Q: What surface does the binder cover on this target, an Rrf2 family transcriptional regulator from an unclassified Hyphomonas?

Target: MRLTSFTDYGLRMLMRMAAAPDCSLSTAQLSEEFGLSRNHLAKIMQRLVEAGVVTTRRGAGGGARLVTAPQNLKLGDLVEILEDGQALVECFANGGGSCSIIRHCRLRTRLQSAGDAFLADLNQSTLADISLASTKI

Starting minibinder: SKKSSSDDDDYDDWLIQLLTALKNNNPSGAKGALAALEMFDDFDADAPEVKAAFEEFKKRQEQ

Computed backbone of the complex, before any changes:
């Protein structure tokens, strides 16, 4: 199974915000730190803000920060938000047209079950558990 | 002097998305589109069409 680069960078940005949850991160910090174009950054921010995970403020001292405490954000739920319902394997998700020949595609069912297990496993961790500033002690 | 056409198209799309979300009383969509636009140095939040859309949205919230 393979996550998109969009999801990979989205998770890294969330981990960065979790390291300083009371601080807003500026556009310049995020763009420079992750080496992202403004267009890529904008797409990620749109997804996270629309989902209610991140909020932004304009003006001096503005930037992005988490809406919810990192210990309340399950990792699999964040992956699902960032993937936006995309199939884990697009070529087997009926996109190639081969499953249109068979009304009941057993491969799709098997891949859905594996995807659910993948997300369930990730939901055993929170954003706090995987963040640089997050320690149990 | 060739521009990066994909970046320009996406900016215009976010502007349309912001105005549409405000017109349709969709605050989460408006916040997302606004956040995307704010990643660009040339975004003008005081442009007349943007201000008018926020004012119309605010009037409906008062009802």
């Amino acid at each position: 199974m393979r996550l998109t680069s969009f999801t990979d960078y989205g998770l890294r940005m969330l981990m960065r915000m979790a390291a300083a949850p009371d601080c807003s991160l500026s556009t310049a910090q995020l763009s420079e730190e992750f080496g992202l174009s403004r267009n890529h950054l904008a797409k990620i921010m749109q997804r996270l803000v629309e989902a209610g995970v991140v909020t932004t403020r304009r003006g001096a001292g503005g930037g992005a920060r988490l809406v919810t405490a990192p210990q309340n954000l399950k990792l699999g739920d964040l992956v699902e938000i960032l993937e936006d319902g995309q199939a884990l394997v697009e070529c087997f998700a009926n996109g190639g047209g081969s499953c249109s020949i068979i009304r009941h595609c057993r491969l799709r069912t098997r891949l859905q079950s594996a995807g659910d297990a993948f997300l369930a496993d990730l939901n055993q961790s929170t954003l706090a558990d995987i963040s640089l500033a997050s320690t149990k002690i | 002097s060739k521009k990066s056409s994909s970046d320009d198209d996406d900016y215009d799309d976010w502007l349309i998305q912001l105005l549409t979300a405000l017109k349709n009383n969709n605050p989460s969509g408006a916040k997302g589109a606004l956040a995307a636009l704010e990643m660009f140095d040339d975004f003008d939040a005081d442009a007349p069409e943007v201000k008018a859309a926020f004012e119309e949205f605010k009037k409906r919230q008062e009802q």

A: It covers a mostly helical patch. The binder's first helix meets target N39, A42, K43 and Q46. Its second helix and the following loop reach target T27, R38, L41, A42, M45, V49, T56 and R58. All structures and binding effects here are computational predictions, not measurements.

Q: In the binder's loop, F40 packs against target R38 and A42, and D41 forms a salt bridge with R38. What do F40S and D41E do?

A: The mutant ranks far worse, with no reliable pose. Losing the ring or lengthening the acid could disturb the hold on R38.

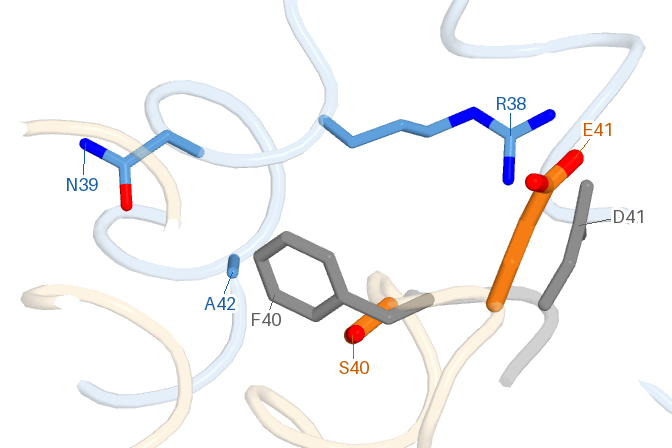
F40S and D41E on the earlier pose near R38, N39 and A42, with old side chains gray, new ones orange and target residues blue. Here and below, any dashes link polar atoms that lie close in one sampled model; the text follows the consensus of the predictions, so the two can differ.

Q: What about G29K and M39F in the second helix? G29 grazes target E50. M39 packs against T27, L41, A42 and M45, and its backbone hydrogen-bonds to R38.

A: This is a better predicted binder and becomes the running best. F39 keeps those contacts and adds L30, while K29 only brushes E50, and binder E38 loses a hydrogen bond to T56. The ring may fill the greasy pocket more fully, though either change could contribute.

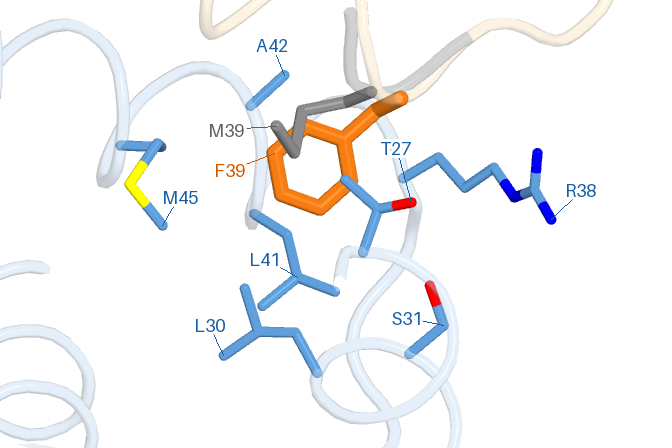
M39F among target T27, L30, L41, A42 and M45.

Q: Binder W14 packs against target N39, A42 and K43 and hydrogen-bonds to Q46, while F39 occupies that pocket. How do W14F and F39S fare?

A: They rank worse. F14 packs against A42, K43 and Q46 without the hydrogen bond. S39 keeps the backbone bond but packs only against A42, probably leaving the pocket underfilled.

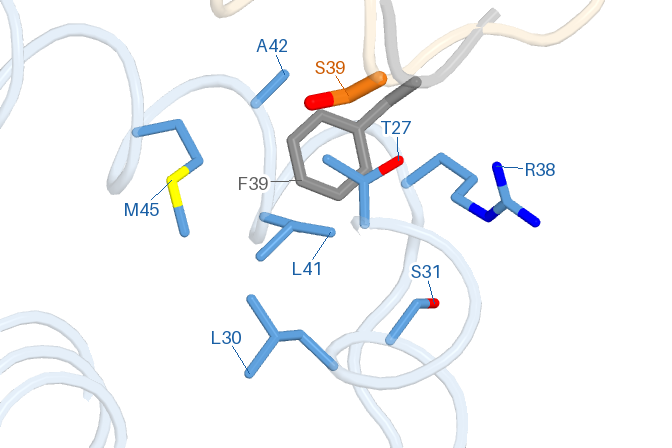
F39S among target T27, L30, L41, A42 and M45.

Q: Binder A35 sits against target V49, and D41 pairs with R38. What follows from A35Y and D41Q?

A: A much poorer predicted binder, without a dependable pose. Tyrosine may crowd V49, and glutamine lacks the charge for a salt bridge.

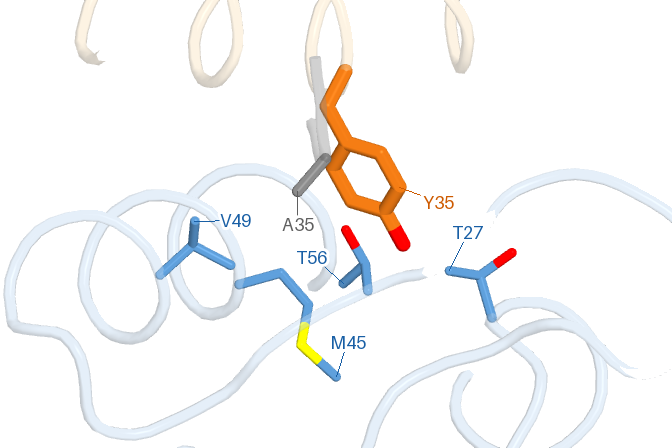
A35Y near target M45, V49 and T56.

Q: And G32A with F39H? Binder G32 lightly touches target Q46, V49 and E50, and F39 holds the pocket.

A: The pair ranks far worse, and its placement is uncertain. Histidine may be too polar for the pocket, or the added methyl may lack room.

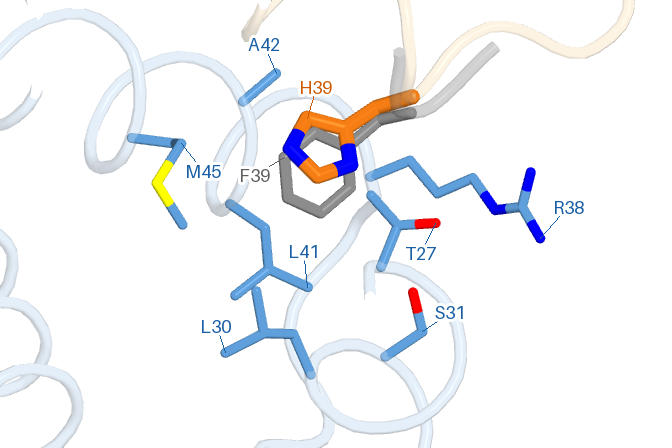
F39H on the earlier pose near target L30, L41 and M45.

Q: Binder K29 grazes target E50, and F40 now only skims N39 and A42. What happens with K29N and F40L?

A: The mutant is a far poorer predicted binder. N29 still grazes E50 and L40 packs against R38, so the contacts don't explain the drop.

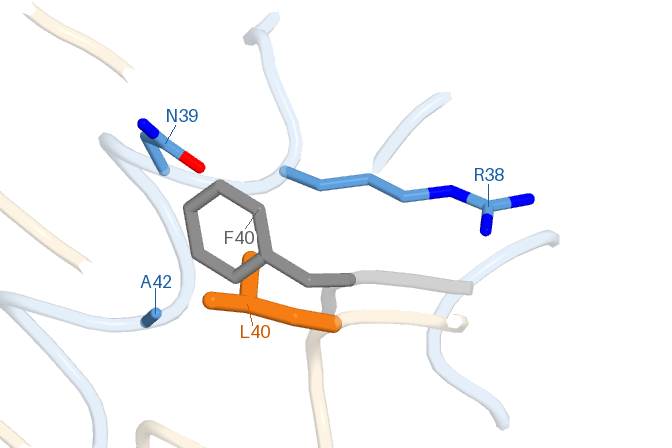
F40L near target R38, N39 and A42.

Q: How about D7V and E38W? Binder D7 packs against and hydrogen-bonds to target N39, while E38 packs and forms a salt bridge with R58.

A: It ranks about the same, so the running best stays. V7 hardly reaches N39, and W38 lies against T56 and R58. Broad aromatic packing may offset the lost polar bonds.

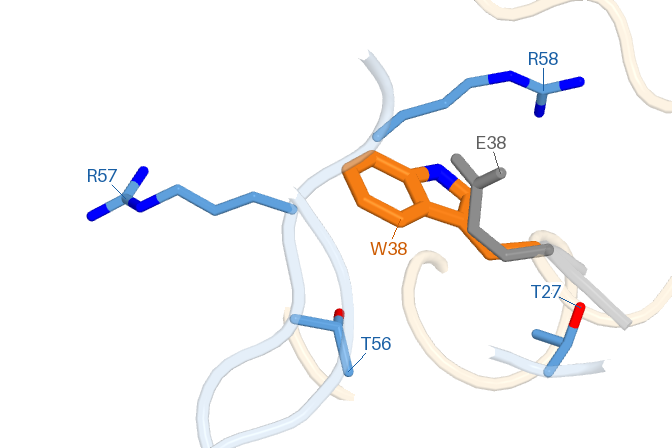
E38W near target T56 and R58.

Q: With binder E38 on target R58 and F39 in the pocket, what do E38L and F39S give?

A: They rank far worse. L38 packs against R58, and its backbone bonds to T27. S39 retains L41, A42 and the backbone bond, while binder W14 shifts its hydrogen bond from Q46 to N39. Losing both the charge pair and the ring is the likely cost.

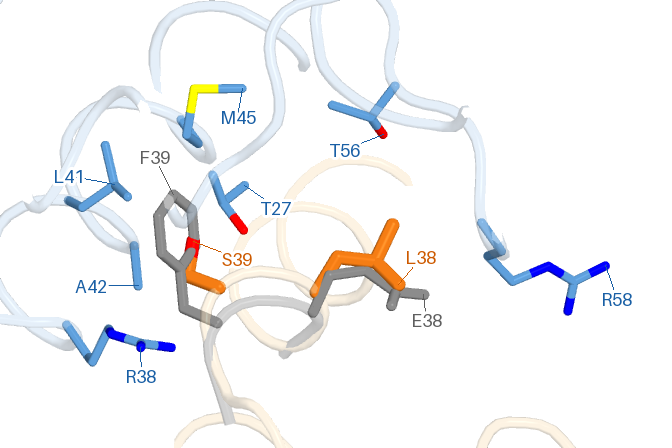
E38L and F39S near target T27, L41, M45 and R58.

Q: In the second helix, P27 has no steady target contact and A33 just reaches target Q46. What of P27A and A33D?

A: This mutant ranks better, and both changes join the running best. D33 hydrogen-bonds to Q46, while binder W14 and Q17 lose their bonds to it and W14 bonds to N39. A27 still has no steady contact. The new bond may help, as may replacing proline in a helix.

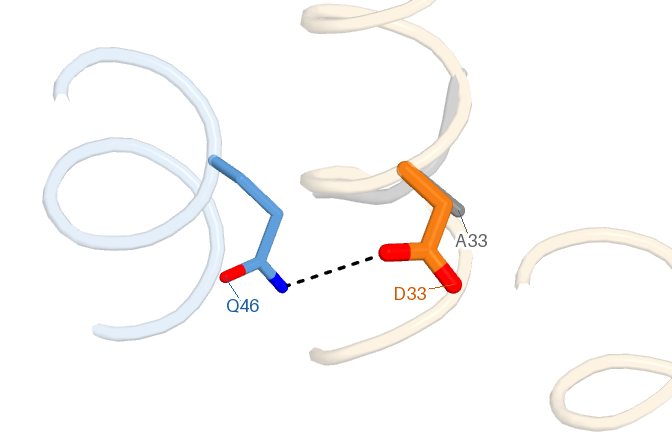
A33D beside target Q46.

Q: Binder K29 now packs against target E50, and D41 only brushes R38. How do K29N and D41W compare?

A: The result is a much poorer predicted binder. N29 skims Q46 and E50, and W41 packs against R38 and A42. Binder F39 trades L41 and A42 for S26 and T56, suggesting that it slips from its pocket.

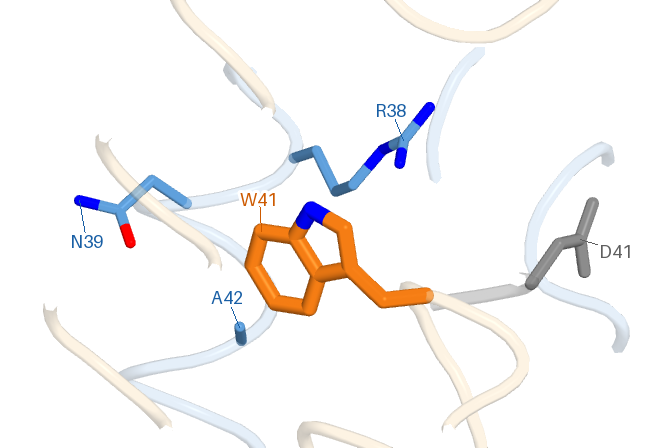
D41W near target R38, N39 and A42, with the old binder laid onto the new pose.

Q: What about A35S and E38D, where binder A35 packs against target V49 and T56, and E38 pairs with R58?

A: The mutant ranks far worse and has no trustworthy pose. Serine puts a hydroxyl into a largely nonpolar contact, and aspartate may be too short to reach R58.

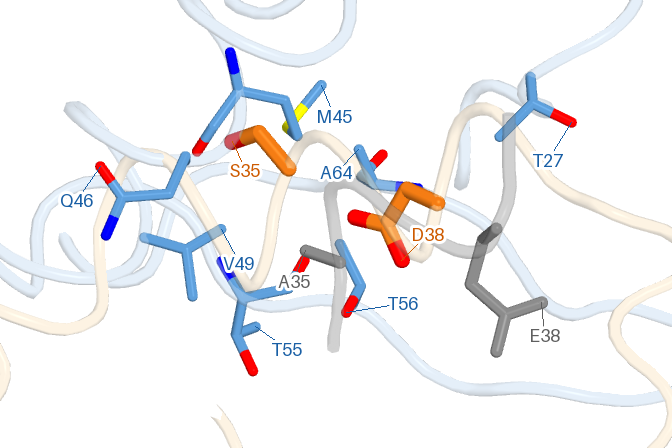
A35S and E38D on the earlier pose near target M45, V49 and T56.

Q: Binder W14 bonds to target N39 and packs against A42, K43 and Q46, while F40 rests on R38. What do W14F and F40W do?

A: The ranking is essentially unchanged, and neither is kept. F14 preserves the packing without the bond, and W40 adds A42. Binder D10 gains a salt bridge to K43 and Q17 bonds to Q46, perhaps compensating.

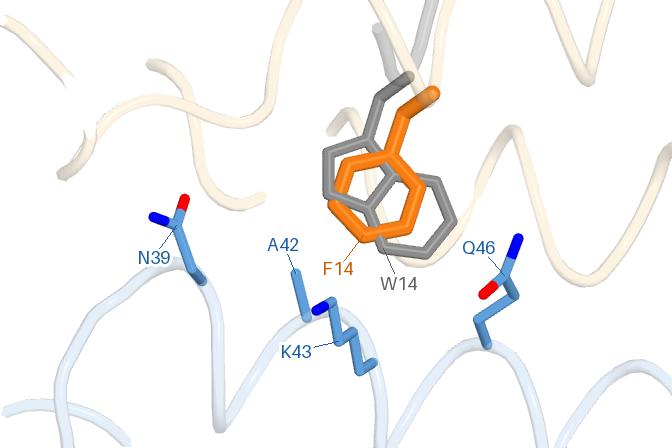
W14F near target N39, A42, K43 and Q46.

Q: Binder K31 brushes target V49, and A36 packs against A42. How does K31Y with A36W turn out?

A: It is a far poorer predicted binder, with no settled pose. Tryptophan probably cannot fit where two alanines meet, though the tyrosine may also interfere.

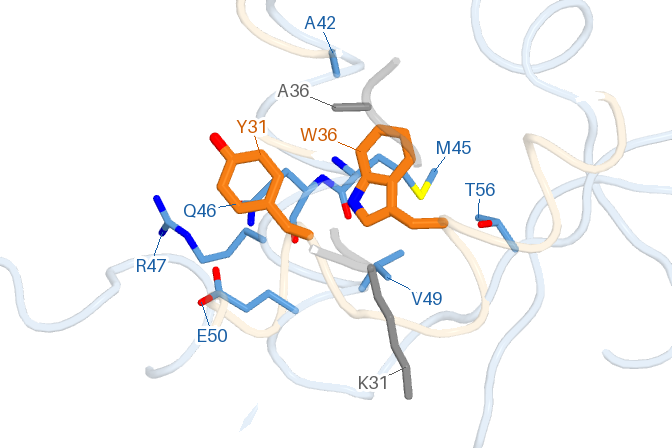
K31Y and A36W on the earlier pose near target A42, Q46 and V49.

Q: And D33L with E38T? Binder D33 hydrogen-bonds to target Q46, and E38 has its salt bridge to R58.

A: Together they rank far worse. L33 and T38 pack against the same partners without the polar bonds, suggesting that modest packing cannot replace both.

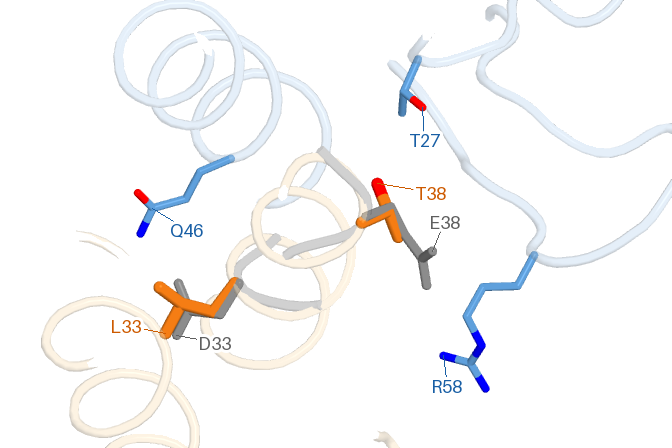
D33L and E38T near target Q46 and R58.

Q: Binder A36 faces target A42, and E38 pairs with R58. What comes of A36F and E38H?

A: A far poorer predicted binder whose pose is unresolved. Phenylalanine may push the helices apart, and histidine gives up the negative charge.

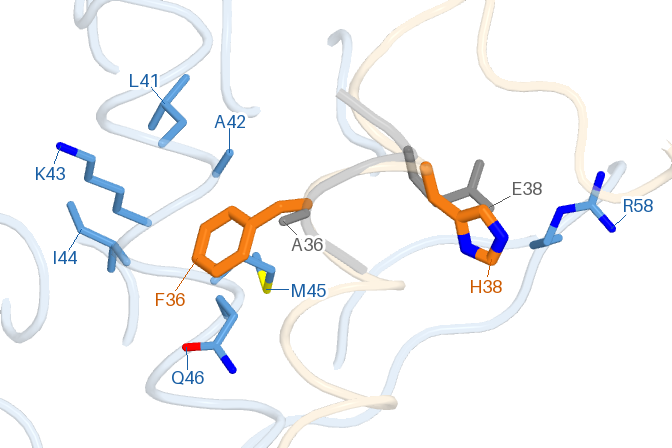
A36F and E38H on the earlier pose near target A42, M45 and R58.

Q: Binder D10 packs against target N39, and F39 fills the pocket. How do D10A and F39A rank?

A: Worse. A10 still meets N39, but A39 keeps only L41 and A42 and loses the backbone bond. Binder E38 gains bonds to T27 and T56, which apparently do not make up for the missing ring.

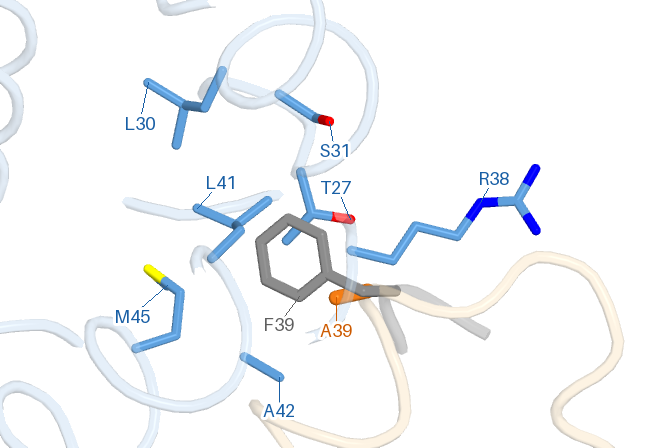
F39A among target T27, L30, L41, A42 and M45.

Q: What about D10N and A35L, with binder D10 on target N39 and A35 against V49 and T56?

A: The mutant ranks far worse, and no pose is convincing. Leucine may be too bulky there, although the lost charge could also matter.

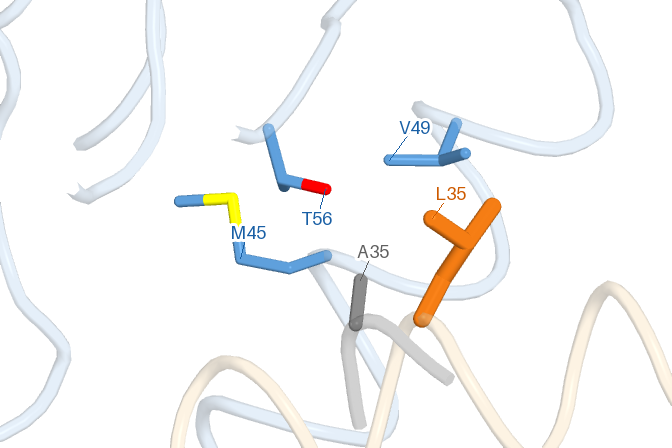
A35L near target M45, V49 and T56.

Q: Binder W14 spans target N39, A42, K43 and Q46, and A36 meets A42. What is the effect of W14F and A36V?

A: It is a much poorer predicted binder, lacking a reliable pose. Since W14F is tolerated alongside F40W, suspicion falls on valine, which is branched, bulkier and less suited to a helix.

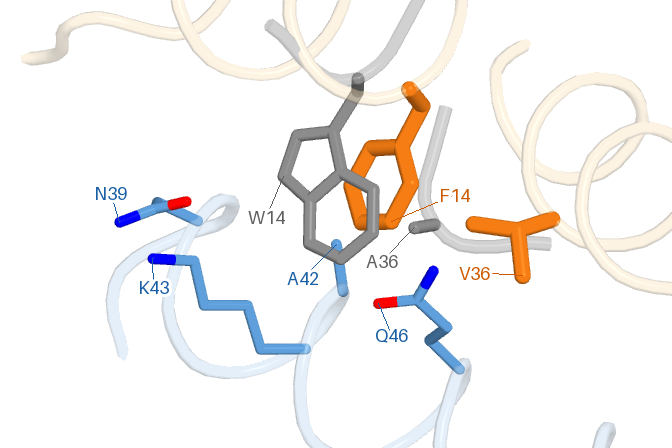
W14F and A36V near target N39, A42, K43 and Q46.

Q: Which design is best overall?

A: The one carrying P27A, G29K, A33D and M39F. It ranks far better than the start, and its predicted interface is confident.

Final sequence: SKKSSSDDDDYDDWLIQLLTALKNNNASKAKGDLAALEFFDDFDADAPEVKAAFEEFKKRQEQ

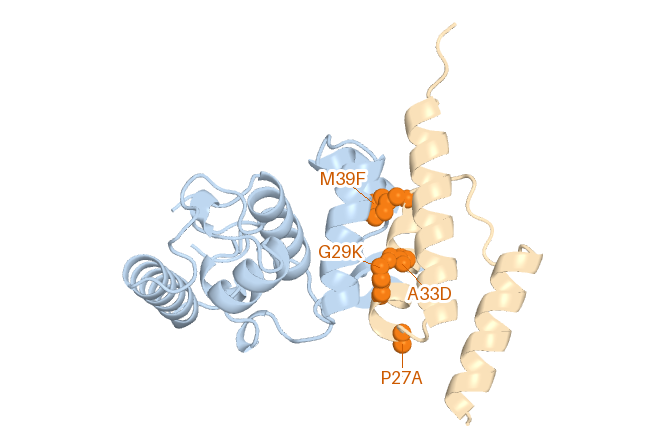
The final complex, with the target pale blue, the binder pale orange and changed side chains as orange spheres.

Q: What does this target want from a binder?

A: The predictions favor phenylalanine at binder position 39, in the pocket of target T27, L30, L41, A42 and M45, with alanines at 35 and 36 close against V49, T56 and A42. Around that core, they favor aromatics at 14, over K43 and Q46, and at 40, by R38. At the edges, they favor lysine at 29 near E50, aspartate at 33 for Q46, and glutamate at 38 for R58, where tryptophan also seems tolerated.

They disfavor small or polar side chains at 39, anything larger than alanine at 35 or 36, and replacing D41. Because every mutant carries two changes, each preference remains an inference.